# A nanobody against the Hymenobacter tail terminator

Let's begin with a phenylalanine. It sits on a strand of our target, the tail terminator from Hymenobacter, offering a greasy ring to an approaching binder. The rest of the site mixes charged and hydrophobic side chains, mostly on strands and loops. Every structure and outcome here is a model's prediction, and experiments might show something different.

Here is the target: MLLRHSHYIGLLRTLATTHKKIQHTEALPRFVRIVVSQDPTMRQVDMHELISKITGRPSKSRIPVGSQVLVAESLVTDYLDNGGDNRQRVRFGAFLVLVQVPSATDHDAIEQALDATEQTAEELMGAIEHALQGQVKVRITPGSLGGESIGPLGDGTWYGTRLDFQFTTPASAALTYNPDAFTA

And here is the starting nanobody: EVQLLESGGGEVQPGGSLRLSCAASGFTFSKASLSWYRQAPGKQREWVSTINRFGVKQYAESVKGRFTISRDNAKNTLYLQMSSLRAEDTAVYYCAKHKYSFFLLNGEENIYWGQGTLVTVKP

Numbering runs sequentially along each chain, without an antibody scheme. The binder's CDR2 lies against that phenylalanine, target F92, and nearby D164, while CDR3 reaches target E73, E148 and R162. Each mutant is made from the current lead, the best design so far, and compared with it.

## CDR2 beside target F92

We start with V56I, in CDR2, where the valine rests on target V76 and F92. The edit is predicted to improve binding, and this mutant becomes the current lead. Isoleucine touches the same pair, so its extra carbon probably fills the hydrophobic patch a little more fully.

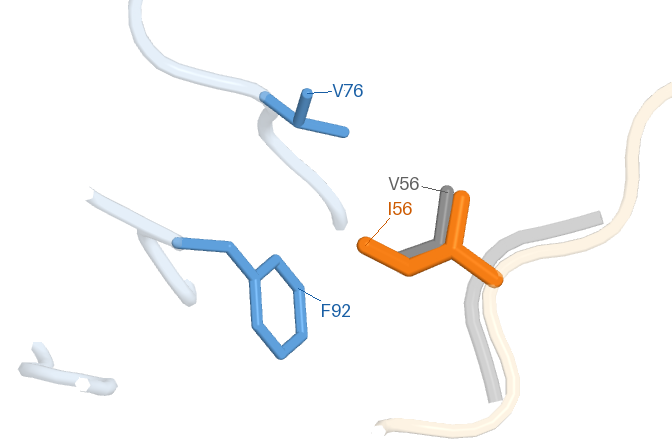
V56I beside target V76 and F92, with the old side chain in gray, the new one in orange and target residues in blue. Here and below, any dashes link polar atoms that lie close in one sampled model; some don't hold up in repeat predictions, and the text doesn't count them.

## CDR3 along the target's strands

Over in CDR3, S101D replaces a serine whose backbone hydrogen-bonds to target E148. This mutant is less likely to bind, by the model, so serine stays. The aspartate cannot be placed reliably, but repulsion from the negatively charged E148 is a reasonable guess.

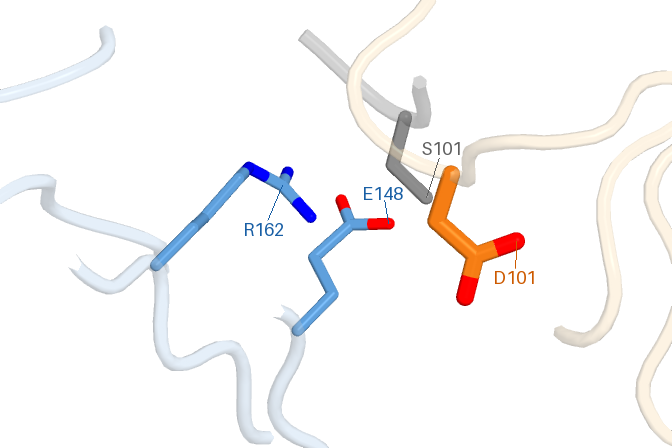
S101D with target E148 and R162.

Now take Y100L, S101H and F102Y together. In the current lead, Y100 lies on target I150 and hydrogen-bonds to the backbone of G151, S101 bonds to E148, and F102 sits against I34, M47, E73 and L96. The combination is predicted to impair binding severely, and we leave it behind. With no trustworthy structure, we cannot divide the blame among the edits.

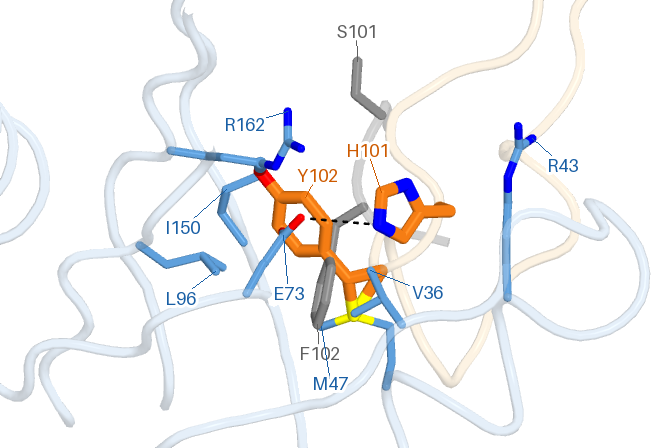
F102Y and S101H, with target residues including M47, E73, L96 and I150.

What about F102T alone? It removes the ring that touches target I34, M47, E73 and L96. By the model, this mutant is more likely to bind, and it takes over as the current lead. Threonine hydrogen-bonds to target E73 and leans on R162. Elsewhere, binder Y100 gains contact with E148, while binder F103 loses V36 and S37. A small hydroxyl-bearing side chain may suit the charged E73 and R162 better than a ring does.

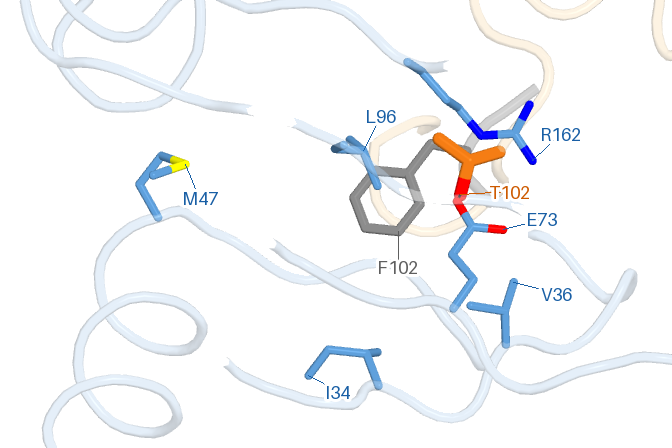
F102T among target I34, M47, E73, L96 and R162.

Y100V changes the CDR3 tyrosine that now lies across target E148 and I150 and bonds to the G151 backbone. It is predicted to diminish binding sharply, so we keep tyrosine. The model gives valine no dependable position, but it is presumably too short to span this surface, and it has no hydroxyl to offer.

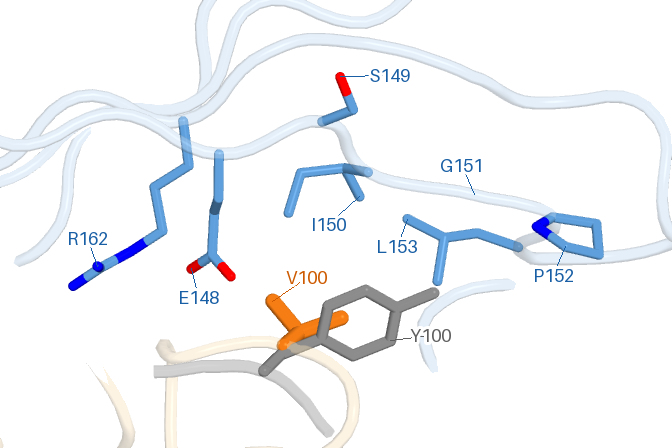
Y100V beside target E148, I150 and G151.

Next we pair S101Y with N106F, both in CDR3. The serine has its backbone bond to target E148, and the asparagine only grazes P40 and Q44. The mutant is far less likely to bind, by the model, and is set aside. Y101 keeps the backbone bond and adds packing against E148, while F106 brushes target R43. These contacts don't explain so large a loss.

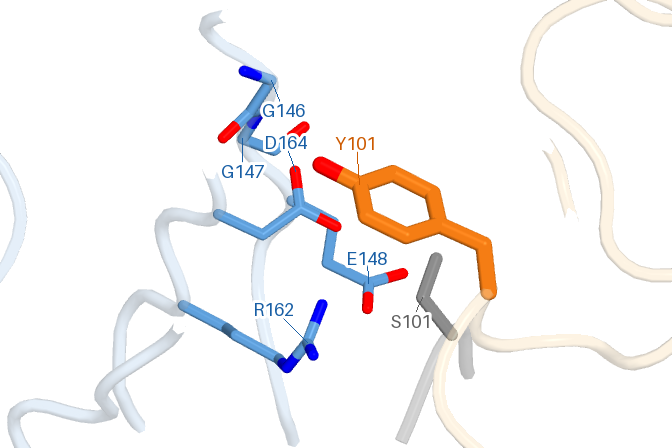
S101Y with target E148, R162 and D164.

## The CDRs around target D164, I150 and E73

Back in CDR2, R53K replaces an arginine that forms a salt bridge with target D164 and hydrogen-bonds to the backbones of S144 and D164. The swap is predicted to impair binding, and arginine stays. Lysine keeps the salt bridge but loses the backbone bonds. Binder F54 gains contact with target S144, and binder Y100 loses its bond to G151. Charge seems to be only part of the job, since arginine's branched tip can donate hydrogen bonds across a wider span.

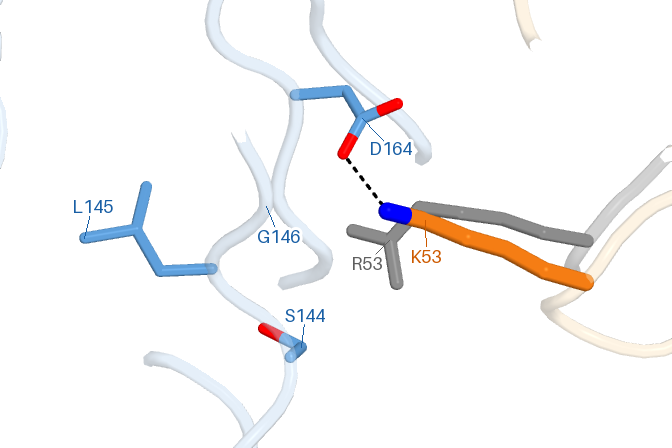
R53K beside target S144 and D164.

Consider S33D in CDR1, with F54R and Q58R in CDR2. S33 has no steady partner on the target, F54 covers target F92, D164, F165 and Q166, and Q58 touches target Q38. Together the edits are predicted to diminish binding greatly, and none is kept. The model settles on no clear arrangement. Putting a charge on F92 in place of a ring could be costly, though that edit is not isolated.

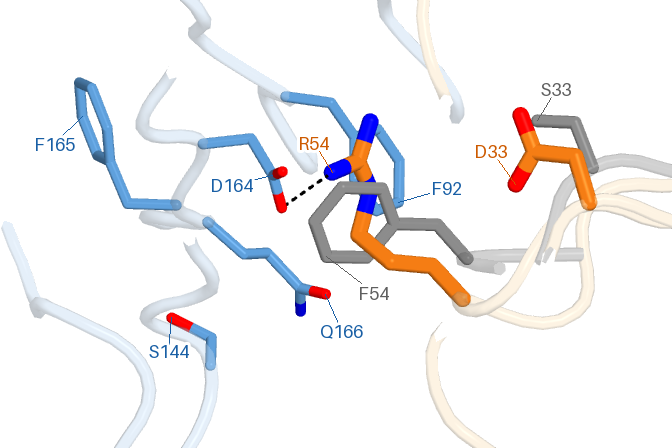
F54R and S33D, with target F92, D164, F165 and Q166.

With Y100I, we return to the CDR3 tyrosine on target E148, I150 and the G151 backbone. By the model, this mutant is much less likely to bind, so the current lead stands. Isoleucine has no reliable placement. As with valine, hydrophobicity alone apparently cannot replace tyrosine's reach, flat ring and hydroxyl.

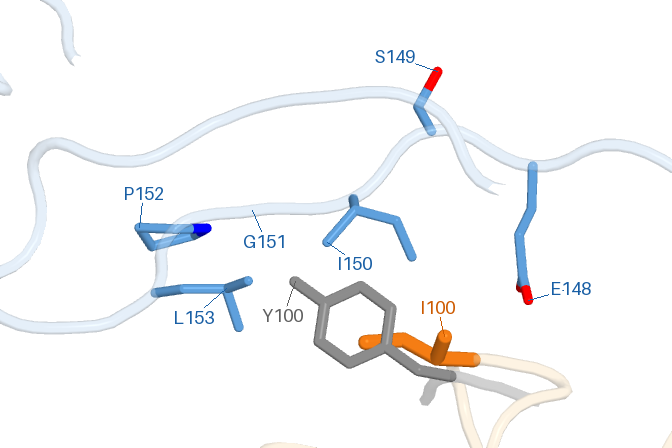
Y100I along the target stretch from E148 to L153.

R53M puts an uncharged chain in place of the CDR2 arginine that holds target D164 and S144. We get a mutant far less likely to bind, by the model, and discard it. Its geometry is uncertain, but methionine can supply neither the salt bridge nor arginine's hydrogen bonds, which may be why it fares worse than lysine.

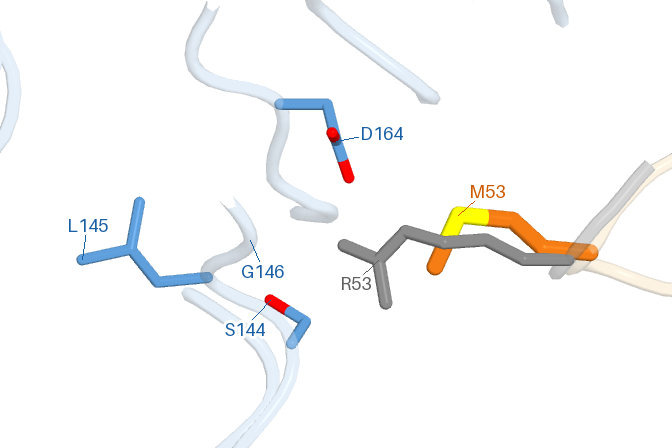
R53M near target S144, L145, G146 and D164.

In CDR3, T102H comes with L104S. The threonine bonds to target E73 and touches R162, and the leucine rests on target V36 and V45. This pair is predicted to impair binding heavily, so both edits are dropped. Neither new residue can be located with confidence. Histidine may crowd the site, or serine may give up useful hydrophobic contact, or both.

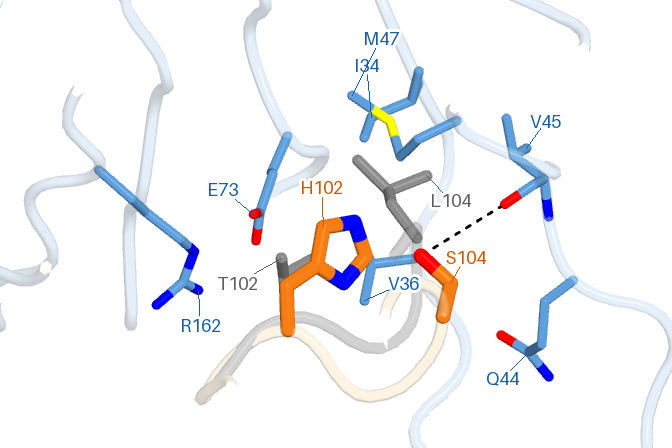
T102H and L104S, with target V36, V45, E73 and R162.

## CDR3 and the loop around target R43

Further along CDR3, we combine F103L, N106A and G107Y. F103 lies against target Q38 and P40, N106 skims P40 and Q44, and G107 just reaches Q44. The set is predicted to boost binding, and all three edits enter the current lead. L103 now rests on target R43, A106 brushes that same arginine, and Y107 hydrogen-bonds to the backbone of V45. The new bond is a plausible contributor, but this mutant cannot separate the edits.

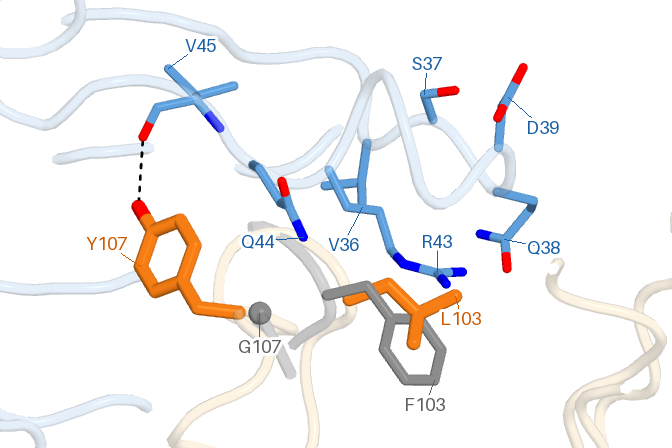
F103L and G107Y beside target Q38, R43, Q44 and V45.

A106N reverses one of those edits, at an alanine in only faint contact with target R43. The reversal is predicted to diminish binding, so alanine stays. Asparagine merely grazes target P40 and R43. Alanine therefore seems to help in this setting, although such light contacts don't tell us why.

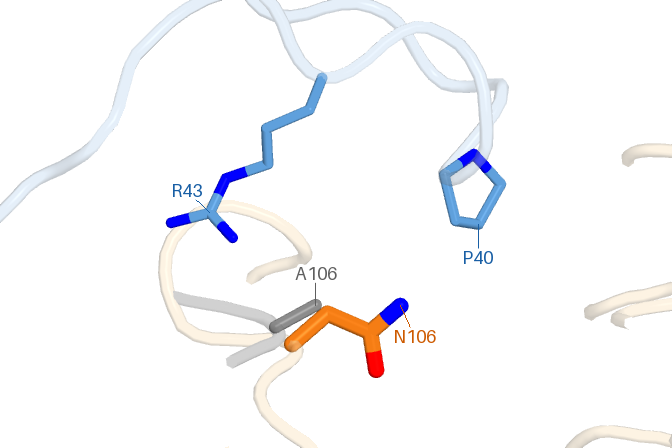
A106N with target P40 and R43.

## CDR2 from target V76 to D164

I56L rearranges the branching of the side chain on target V76 and F92. Predicted binding is essentially unchanged, and the current lead keeps isoleucine. Leucine meets the same partners, suggesting that this patch cares more about hydrophobic bulk than exact shape.

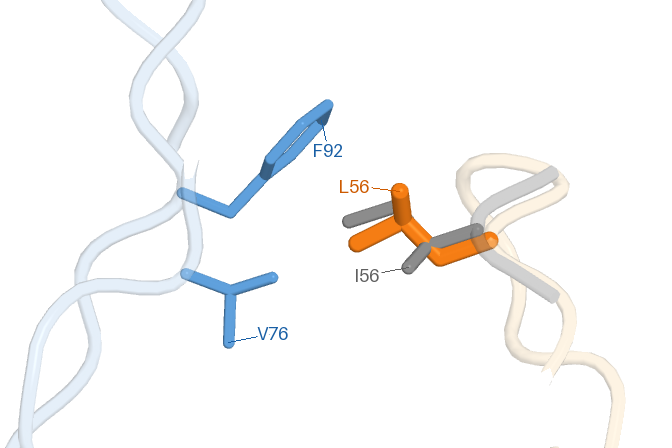
I56L against target V76 and F92.

Now R53N, at the arginine that pairs with target D164 and bonds to the S144 backbone. The mutant is much less likely to bind, by the model, and we retain arginine. Asparagine scarcely reaches D164, and binder F54 loses target F165. New contacts from binder W47 to target T41 and from binder S101 to target R162 evidently don't compensate. Taken with lysine and methionine, this suggests that the position needs length, positive charge and hydrogen bonding together.

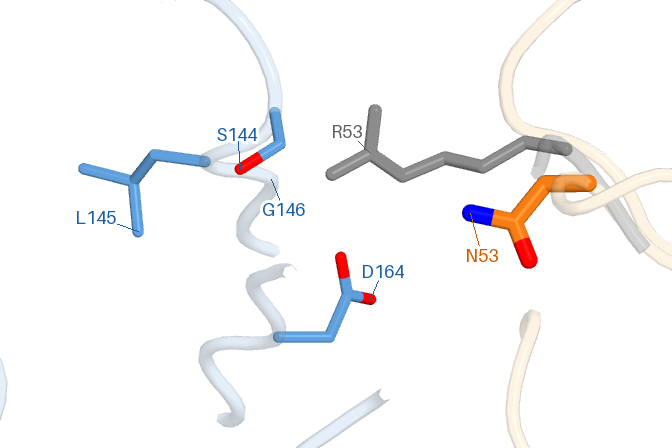
R53N with target S144 and D164.

Here N52S and F54H in CDR2 join L103F in CDR3. N52 has no consistent target contact, F54 touches target F92, S144, D164 and F165, and L103 rests on target R43. The combination is predicted to impair binding and is not carried forward. S52 grazes target Q38, and F103 settles against it. H54 keeps F92 and S144 and hydrogen-bonds to D164, but loses F165. Reduced hydrophobic packing may matter, though we cannot single out an edit.

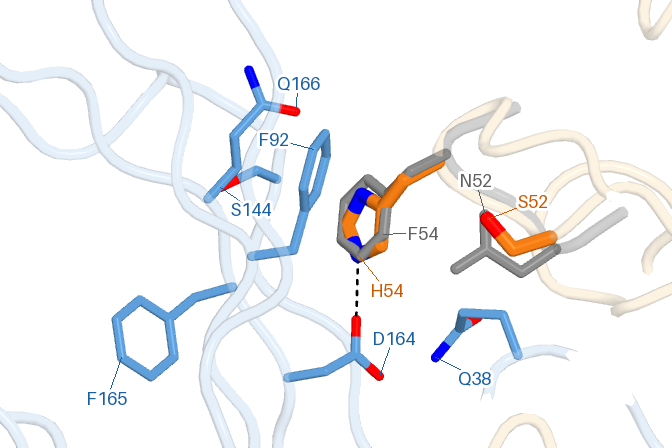
F54H and N52S, with target Q38, F92, S144, D164 and F165.

## CDR1, CDR3 and the loop around target Q38

S33L in CDR1 is paired with L103F in CDR3. The serine makes no steady contact with the target, while the leucine at 103 lies on target R43. These edits are predicted to improve binding, and both join the current lead. L33 also lacks a steady partner, and F103 only skims target Q44, so the contacts leave the gain unexplained. L33 might support the binder's own loops, but that is conjecture.

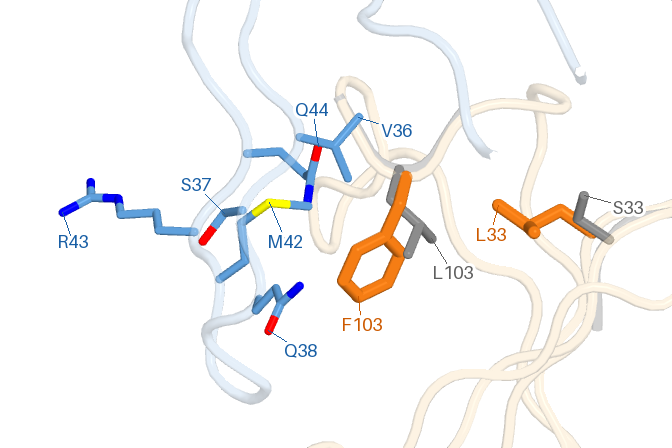
L103F and S33L, with target Q38, R43 and Q44.

F103A trims away the CDR3 ring that lightly touches target Q44. By the model, the mutant is about as likely to bind as the current lead, which keeps phenylalanine. Alanine contacts target Q38, while binder Y107 loses its packing on D46. The ring looks dispensable, hinting that the previous gain comes from adding L33 or removing L103.

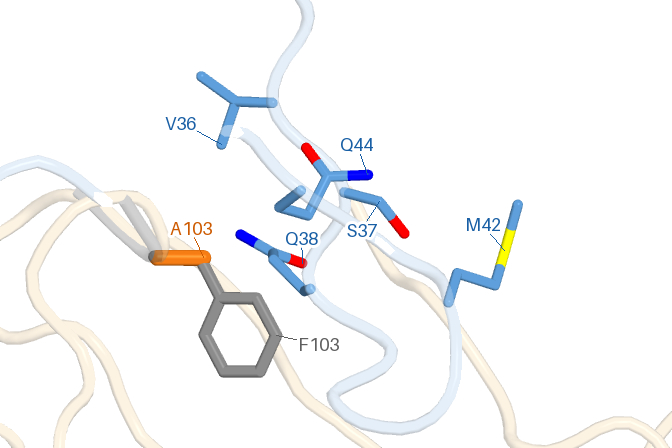
F103A near target Q38, M42 and Q44.

## The whole interface

The best design overall carries S33L, V56I, F102T, N106A and G107Y. It is far more likely to bind than the starting nanobody, by the model, and its interface is predicted with confidence.

Here is its sequence: EVQLLESGGGEVQPGGSLRLSCAASGFTFSKALLSWYRQAPGKQREWVSTINRFGIKQYAESVKGRFTISRDNAKNTLYLQMSSLRAEDTAVYYCAKHKYSTFLLAYEENIYWGQGTLVTVKP

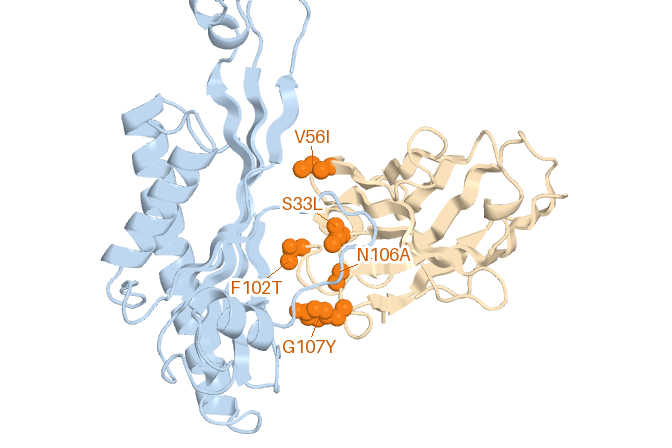
The final complex, with the target in pale blue, the binder in pale orange and side chains that differ from the start as orange spheres.

So what does this target want? In CDR2, the predictions favor arginine at 53, for target D164 and the S144 backbone, and isoleucine or leucine at 56, for V76 and F92. Binder F54 also covers F92, although it is only ever changed alongside other residues.

In CDR3, they favor tyrosine at 100, reaching across target E148 and I150 to G151, serine at 101 beside E148, and threonine at 102 for E73. Binder L104 and L105 add hydrophobic contact with target I34, I150 and L153. Alanine is preferred over asparagine at 106, while 103 accepts phenylalanine or alanine. Binder Y107, bonded to the target's V45 backbone, and L33 belong to favored combinations, with their individual contributions unresolved.

The predictions argue against replacing R53, even with lysine, against trading Y100 for an aliphatic side chain, and against putting a negative charge at 101, next to the target's E148.